# Nanobody mutations against a Strongyloidea Tex-like protein N-terminal domain-containing protein

Target sequence: MTDERWFLDYTLEDVLNEEVSISPRVASKLVKLFADGNEVAYIARYRGDAHEGMSCDQIRQSFKIFNETK

Starting nanobody, numbered sequentially: QVQLVESGGGLVQAGDSLRLSCAASGRTSSIIATAWFRQAPGKEREFVAAIASIGGPRYYADSVRGRFTISKDNAKNTVNLRMNSLKSEDTAIYYCAAIRLGGRYEVRDLSDYNYWGQGTQVTVSS

Here is the predicted structure of the unmutated complex.
């Protein structure tokens, strides 16, 4: 008998949602941009379509989390 | 990549309280849960308590429920175990452990924990 309350299956998007206060949808877009090798400054300046108004500090924090989970 | 260091162990009398701390350093953003396990002489290491990073759910073994409280201090990057109403049966080496992001994990299963501290001795005399 499986007791689901004892299980954890968090994603990187869940961590970003909790730690950076961004939606999982935005988090998913950022993860793809980071995985493709895009720099924080580029994303902040030119990819507002993806980050939807995040500050450079929030993007930098998200990148730190991405790198620490690689 | 993650280092865990326990502190706060010692020798106390039955009925006393102790507070254990687990300090995490390194690539700590990858940690999704932190737990305490303990190992008494001649026994296997057993689950005591855990706290998840997301939402902060807290988990307790039945033997400690109501007596022990796990908590997290995000500013200090520490997880604490407050142990009240200590009994001689609580005598053990207490280990801090952490689960890294990257799968489906069962909180009580020590084989799911990627990082371990060196342990801190708690001795409860009657």
């Amino acid at each position: 008998m499986t007791d689901e309350r004892w299980f954890l299956d968090y994603t990187l998007e869940d961590v970003l949602n909790e730690e950076v206060s961004i939606s999982p949808r935005v988090a998913s877009k950022l993860v793809k941009l980071f995985a493709d090798g895009n720099e924080v400054a580029y994303i902040a300046r030119y990819r507002g379509d993806a980050h939807e108004g995040m500050s450079c500090d929030q993007i930098r924090q998200s990148f730190k989390i991405f790198n620490e989970t690689k | 990549q993650v280092q865990l260091v326990e502190s706060g162990g010692g020798l106390v009398q039955a009925g006393d309280s102790l507070r254990l701390s687990c300090a995490a350093s390194g690539r700590t953003s990858s940690i999704i849960a932190t737990a305490w396990f303990r190992q008494a002489p001649g026994k296997e290491r057993e689950f005591v308590a855990a706290i998840a990073s997301i939402g902060g759910p807290r988990y307790y073994a039945d033997s400690v429920r109501g007596r022990f409280t796990i908590s997290k201090d995000n500013a200090k990057n520490t997880v604490n175990l407050r142990m009240n109403s200590l009994k001689s049966e609580d005598t053990a080496i207490y280990y801090c452990a952490a689960i890294r992001l990257g799968g489906r994990y069962e909180v009580r299963d020590l084989s799911d924990y990627n990082y371990w501290g060196q342990g801190t001795q708690v001795t409860v005399s009657s």

All structures and binding outcomes here are computed, not measured.

## R27Y+T28D+L101R+R104I

Does this mutant outperform its parent, the starting design?

Prediction: No, it falls far behind, with no reliable pose. In the parent, CDR1's R27 and T28 hydrogen-bond to target N67 and E68. In CDR3, L101 nestles against target Y10, T11, L12, V15 and T69, while R104 pairs with target E4 and D9. Charging a largely hydrophobic contact and removing salt bridges could both hurt.

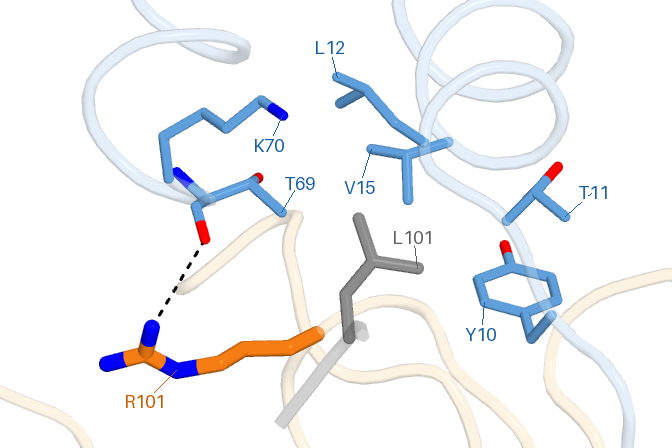
L101R beside target Y10, L12, V15 and T69, with the old side chain gray, the new orange and the target blue. In every panel, a dashed line is a polar contact in that particular model; some don't hold up in repeat predictions, and the text doesn't count them.

## G56S+P57K+Y105G+D112S

Better binder, worse binder or equivalent?

Prediction: Much worse. Binder positions 56 and 112 make no steady contact, 57 shifts from grazing target Y10 to grazing R5, and 105 keeps its backbone bond to target L8. The effect may be indirect: binder I54, R100 and R104 each lose a polar contact.

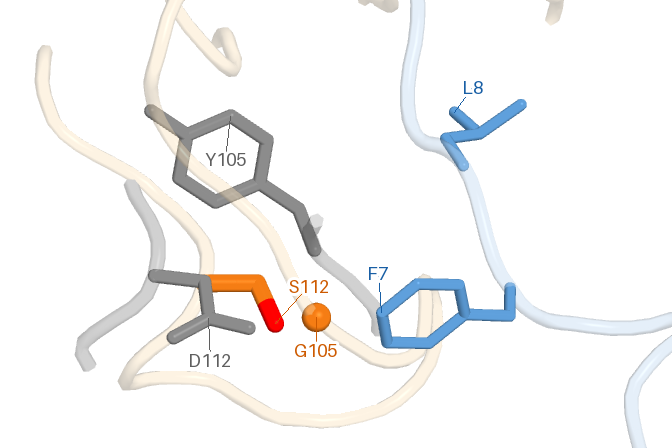
Y105G and D112S, with target F7 and L8.

## P57K+Y105S

Does this pair make the binder stick better?

Prediction: No, binding stays about level, and the parent is kept. Binder K57 only brushes target R5. S105 holds target L8 through its backbone, as tyrosine did, suggesting that the ring is dispensable.

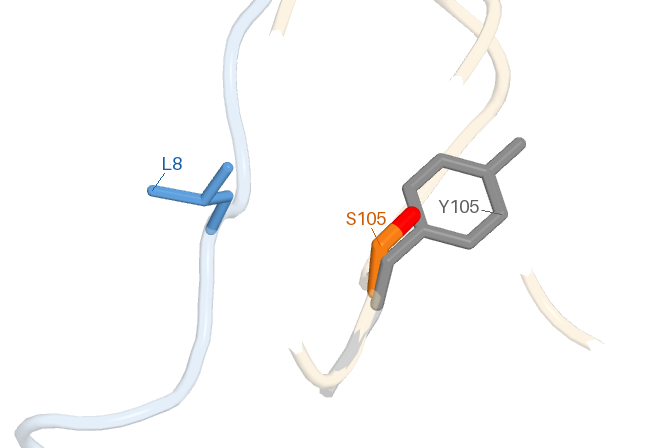
Y105S beside target L8.

## S29D+A52V

Should we worry about these mutations?

Prediction: Yes, binding worsens sharply and the pose becomes uncertain. The parent's S29 hydrogen-bonds to target E68, which an aspartate could repel. Valine also adds a branch where CDR2's A52 meets target L8 and Y10, so either mutation could be responsible.

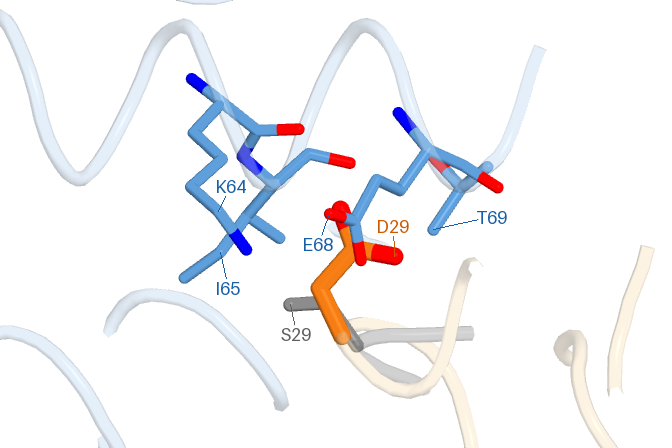
S29D laid onto the parent's pose, near target K64, I65, E68 and T69.

## R100K+G103H

Should we expect an improvement?

Prediction: No, expect a decline. CDR3's R100 hydrogen-bonds to the backbone of target T69 and K70, whereas lysine barely reaches them, perhaps because it is shorter and has fewer donors. Binder H103 adds nothing firm, only skimming target L8.

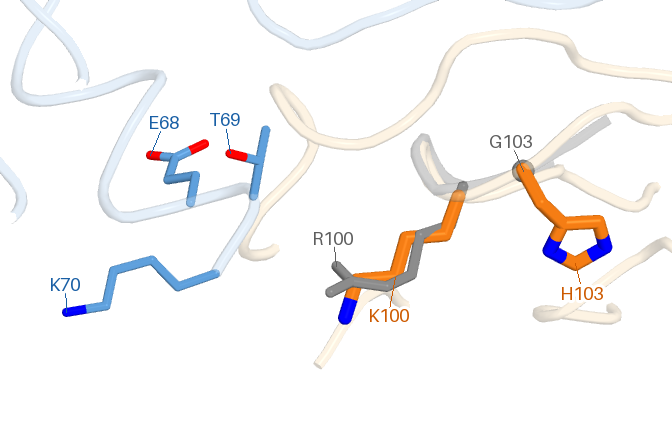
R100K and G103H, with target E68, T69 and K70.

## R27S+S30Y+I54L+R108K

Does this mutant outperform the parent?

Prediction: No, it does far worse, without a dependable pose. The parent's R27 and S30 meet target N67 to T69, its R108 rests on target W6, and its I54 fits against target Y10, D14, V15 and E18. Leucine preserves hydrophobicity but changes shape, though its effect cannot be separated from the others.

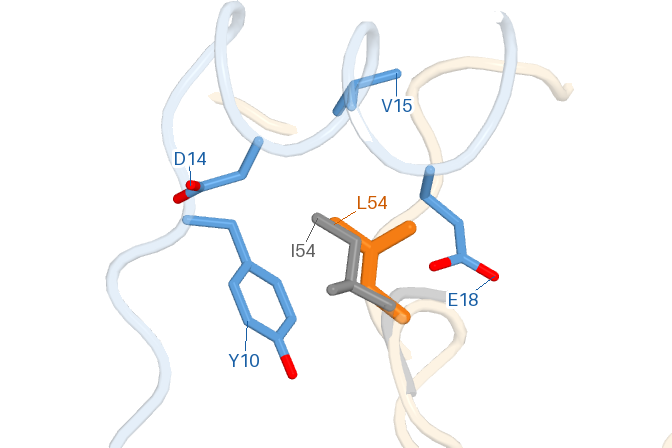
I54L among target Y10, D14, V15 and E18.

## R104K+V107Q

Better, worse or equivalent?

Prediction: Far worse, with no convincing pose. Lysine keeps the charge of binder R104 but lacks the flat, branched tip that engages target E4 and D9. Glutamine puts a longer, polar group where binder V107 lies against target W6 and L8, plausibly a poor match.

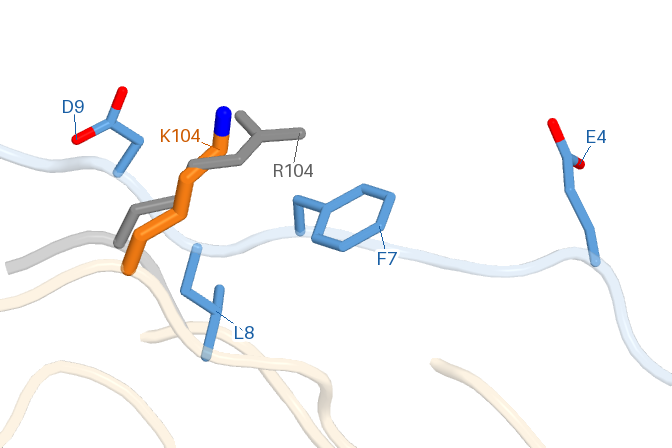
R104K near target E4, F7, L8 and D9.

## I54R+P57L+R100G+Y105N

Do these mutations strengthen binding?

Prediction: No, they weaken it greatly and leave the pose unresolved. The mutant gives up I54's hydrophobic fit against target Y10 and V15, and R100's bonds to the target's last two residues. These seem likelier causes than positions 57 and 105, where substitutions have been tolerated.

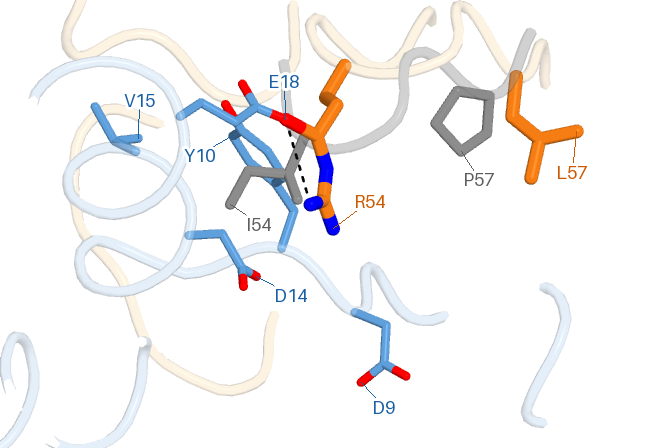
I54R and P57L, with target Y10, D14, V15 and E18.

## S53R+P57R+I99M+Y105G

Is there reason to fear for binding?

Prediction: No, binding improves, and this mutant becomes the parent. CDR2's S53 only grazes target E18, but arginine reaches target V15 and forms a salt bridge with E19, a plausible source of the gain. Binder R57 leans on target R5 despite their like charges, M99 brushes target L8, and G105 retains the backbone bond to L8.

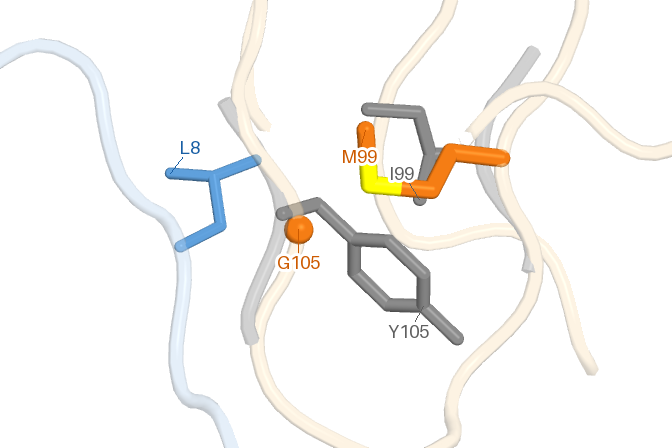
Y105G and I99M beside target L8.

## R53N+I54V+G55R+L101D

Should we expect the binder to improve?

Prediction: No, expect a steep decline and no trustworthy pose. Asparagine cannot keep R53's salt bridge to target E19, valine shortens I54, and aspartate places a charge against target Y10 and L12. Any of these could mask the effect of G55R, near target E18.

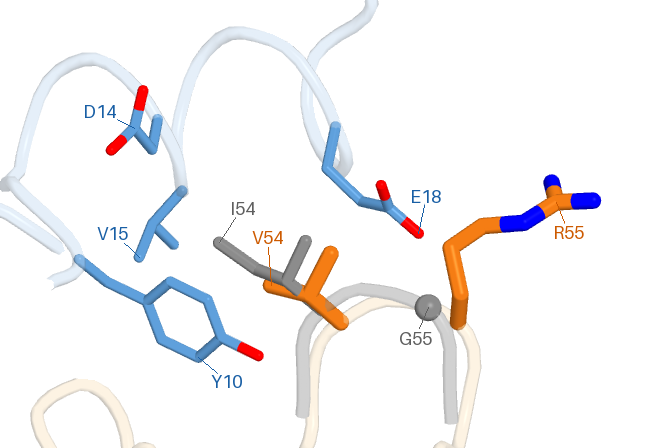
I54V and G55R laid onto the parent's pose, near target Y10, D14, V15 and E18.

## A52L+E106D

Does this pair beat the parent?

Prediction: No, it underperforms. Binder L52 touches target Y10 as well as L8, but the shorter D106 loses target W6 while keeping F7. Binder R104 also stops resting on target D9. These losses may outweigh the added contacts.

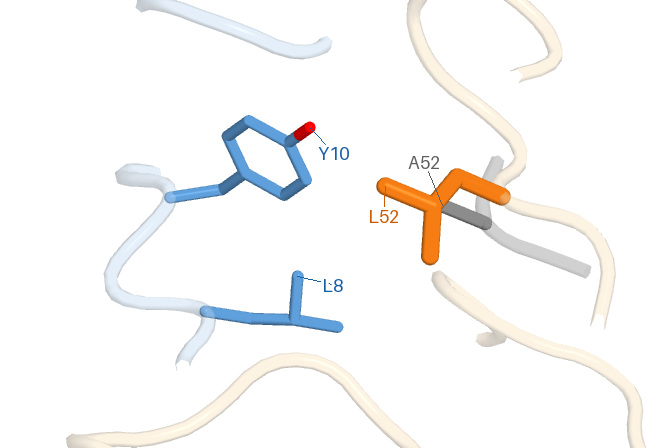
A52L beside target L8 and Y10.

## A52L+V107A

Better, worse or equivalent?

Prediction: Much worse. Binder V107 lies on target W6 and L8 and bonds to the W6 backbone, whereas A107 hardly touches either. L52 gains no new partner, and binder R104 loses its salt bridge to target E4. In this parent, CDR3's grip appears to loosen.

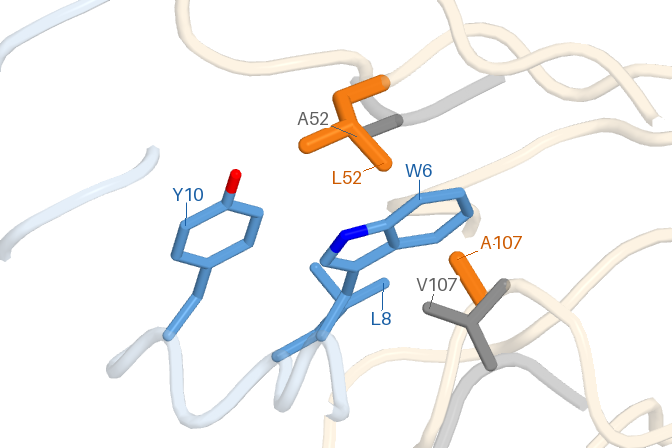
V107A and A52L, with target W6, L8 and Y10.

## S30D+R104K

Does this mutant hold the target more tightly?

Prediction: No, far less tightly. Binder K104 loses the salt bridge to target E4 and merely skims F7 and L8. D30 still touches target T69, but binder T28 and S29 lose their backbone bonds to target E68, possibly because the new acid sits near that glutamate.

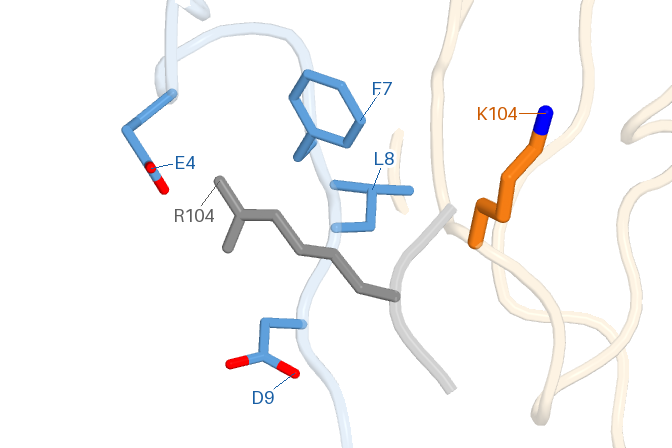
R104K with target E4, F7, L8 and D9.

## G55R+G103H+E106D+N114A

Might these mutations wreck binding?

Prediction: No, they enhance it, and all four pass into the new parent. Their own contacts explain little: R55 and H103 only graze the target, A114 makes no steady contact, and D106 loses target W6. Elsewhere, binder R57 and R100 gain bonds to the backbone of target R5 and T69, and L101 regains target V15, although I54 loses some contacts. The loops may be settling differently.

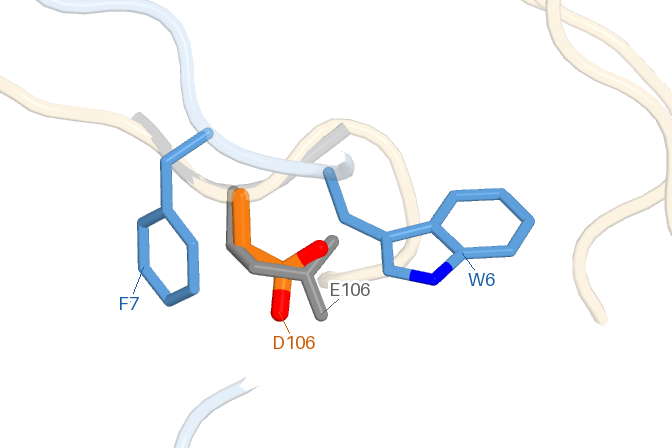
E106D beside target W6 and F7.

## S29F+R53S+R57I+G105S

Should we expect a gain?

Prediction: No, expect a large drop. Binder S53 gives up target V15 and the E19 salt bridge, and I57 loses the bond to target R5. F29 reaches target E19 but cannot make serine's side-chain bond to E68, while S105 still holds target L8. The lost polar contacts probably outweigh the extra packing.

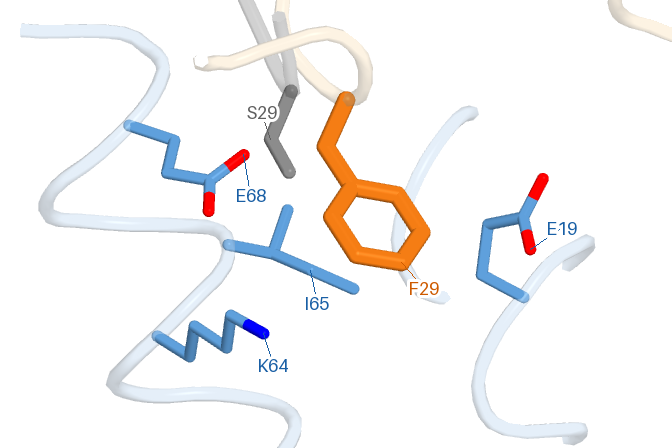
S29F among target E19, K64, I65 and E68.

## A52L+V107A

Does this pair outperform the current parent?

Prediction: Yes, and it becomes the new parent. This time A107 keeps its backbone bond to target W6 and its packing on W6 and L8, while L52 reaches both L8 and Y10. Binder R27 and R55 gain bonds to target K70 and E18, though R104 loses target E4. The same pair fared badly before G55R+G103H+E106D+N114A, so its effect depends on the surrounding sequence.

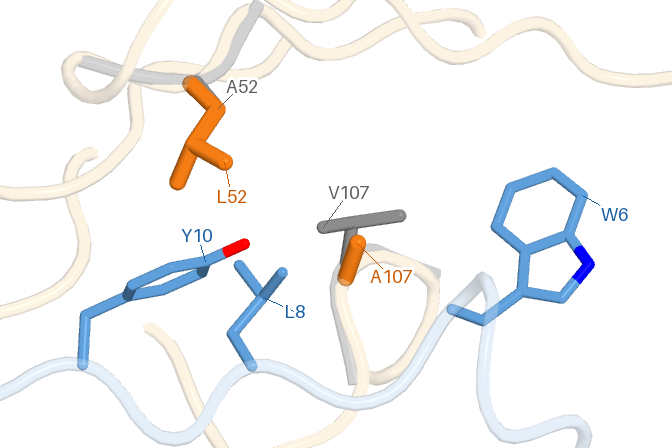
V107A and A52L against target W6, L8 and Y10.

## R53Y+G105V

Better, worse or equivalent?

Prediction: Far worse, with no settled pose. Tyrosine cannot replace R53's salt bridge to target E19. Binder position 105 has held target L8 as tyrosine, serine and glycine, so size alone is an unlikely problem, though valine's branching could strain the backbone.

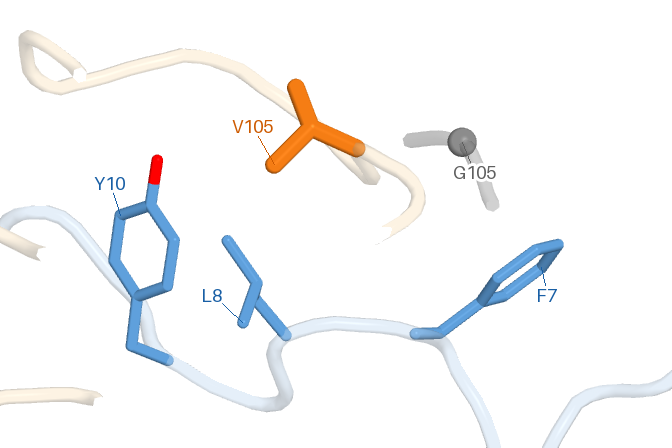
G105V near target F7, L8 and Y10.

## I32A+A33P+L101N+R108Y

Do these mutations help the binder stick?

Prediction: No, binding is much poorer and the pose is in doubt. The parent's I32 touches target Y10, its L101 target L12 and V15, and its R108 target W6. Shrinking the first and making the second polar probably costs hydrophobic contact, and proline may distort CDR1.

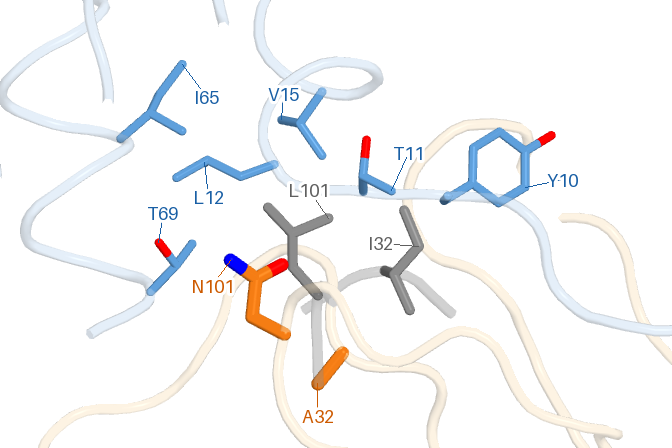
L101N and I32A, with target Y10, L12, V15 and T69.

## S30D+I54Y+R57P+L101I

Should this combination worry us?

Prediction: Yes, binding falls steeply, with no credible pose. Proline removes a like charge near target R5, but aspartate adds one near target E68. I54Y and L101I reshape the two side chains flanking target V15, hinting that hydrophobicity alone is not enough.

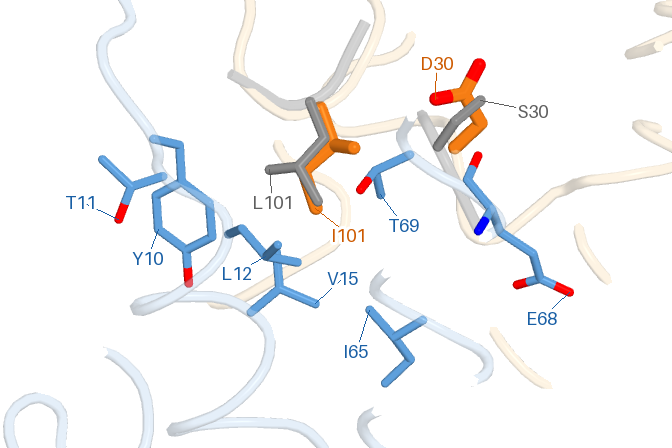
L101I and S30D, with target L12, V15, E68 and T69.

## What this target wants

The best design carries A52L+S53R+G55R+P57R+I99M+G103H+Y105G+E106D+V107A+N114A. It is predicted to bind far better than the start, with a confidently modelled interface.

Final sequence: QVQLVESGGGLVQAGDSLRLSCAASGRTSSIIATAWFRQAPGKEREFVAAILRIRGRRYYADSVRGRFTISKDNAKNTVNLRMNSLKSEDTAIYYCAAMRLGHRGDARDLSDYAYWGQGTQVTVSS

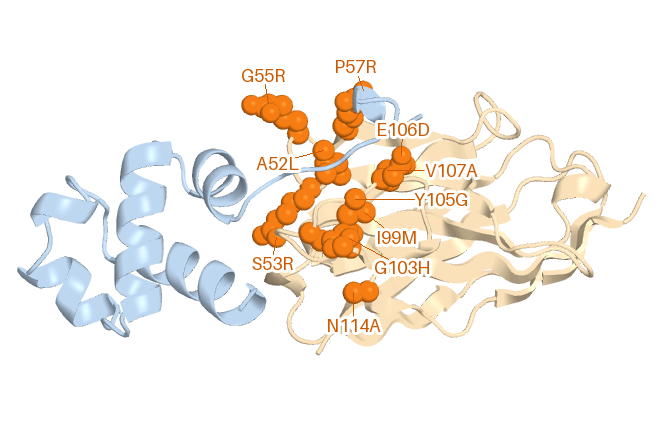
The final complex, with the target pale blue, the binder pale orange and side chains that differ from the start as orange spheres.

The predictions favor a CDR3 that runs along the target's W6 to Y10 loop, making backbone bonds from binder positions 102, 105 and 107. Binder F47, Y59 and R108 gather around target W6, while L52, M99 and A107 cover target L8. Leucine at 52 with alanine at 107 is favored only after the other substitutions are in place.

They also favor hydrophobic I54 and L101 against target V15 and its neighbors, and arginines at binder 53 and 104 to pair with target E19 and D9. In CDR1, small polar S29 and S30 suit the target's helix end at E68 and T69.

The changes to avoid are acids at binder 29 or 30, replacements of I54 or L101, even similar ones, and loss of R53, R100 or R104. Every mutant with such a change is predicted to bind worse, but each carries other mutations too, so these preferences remain inferences.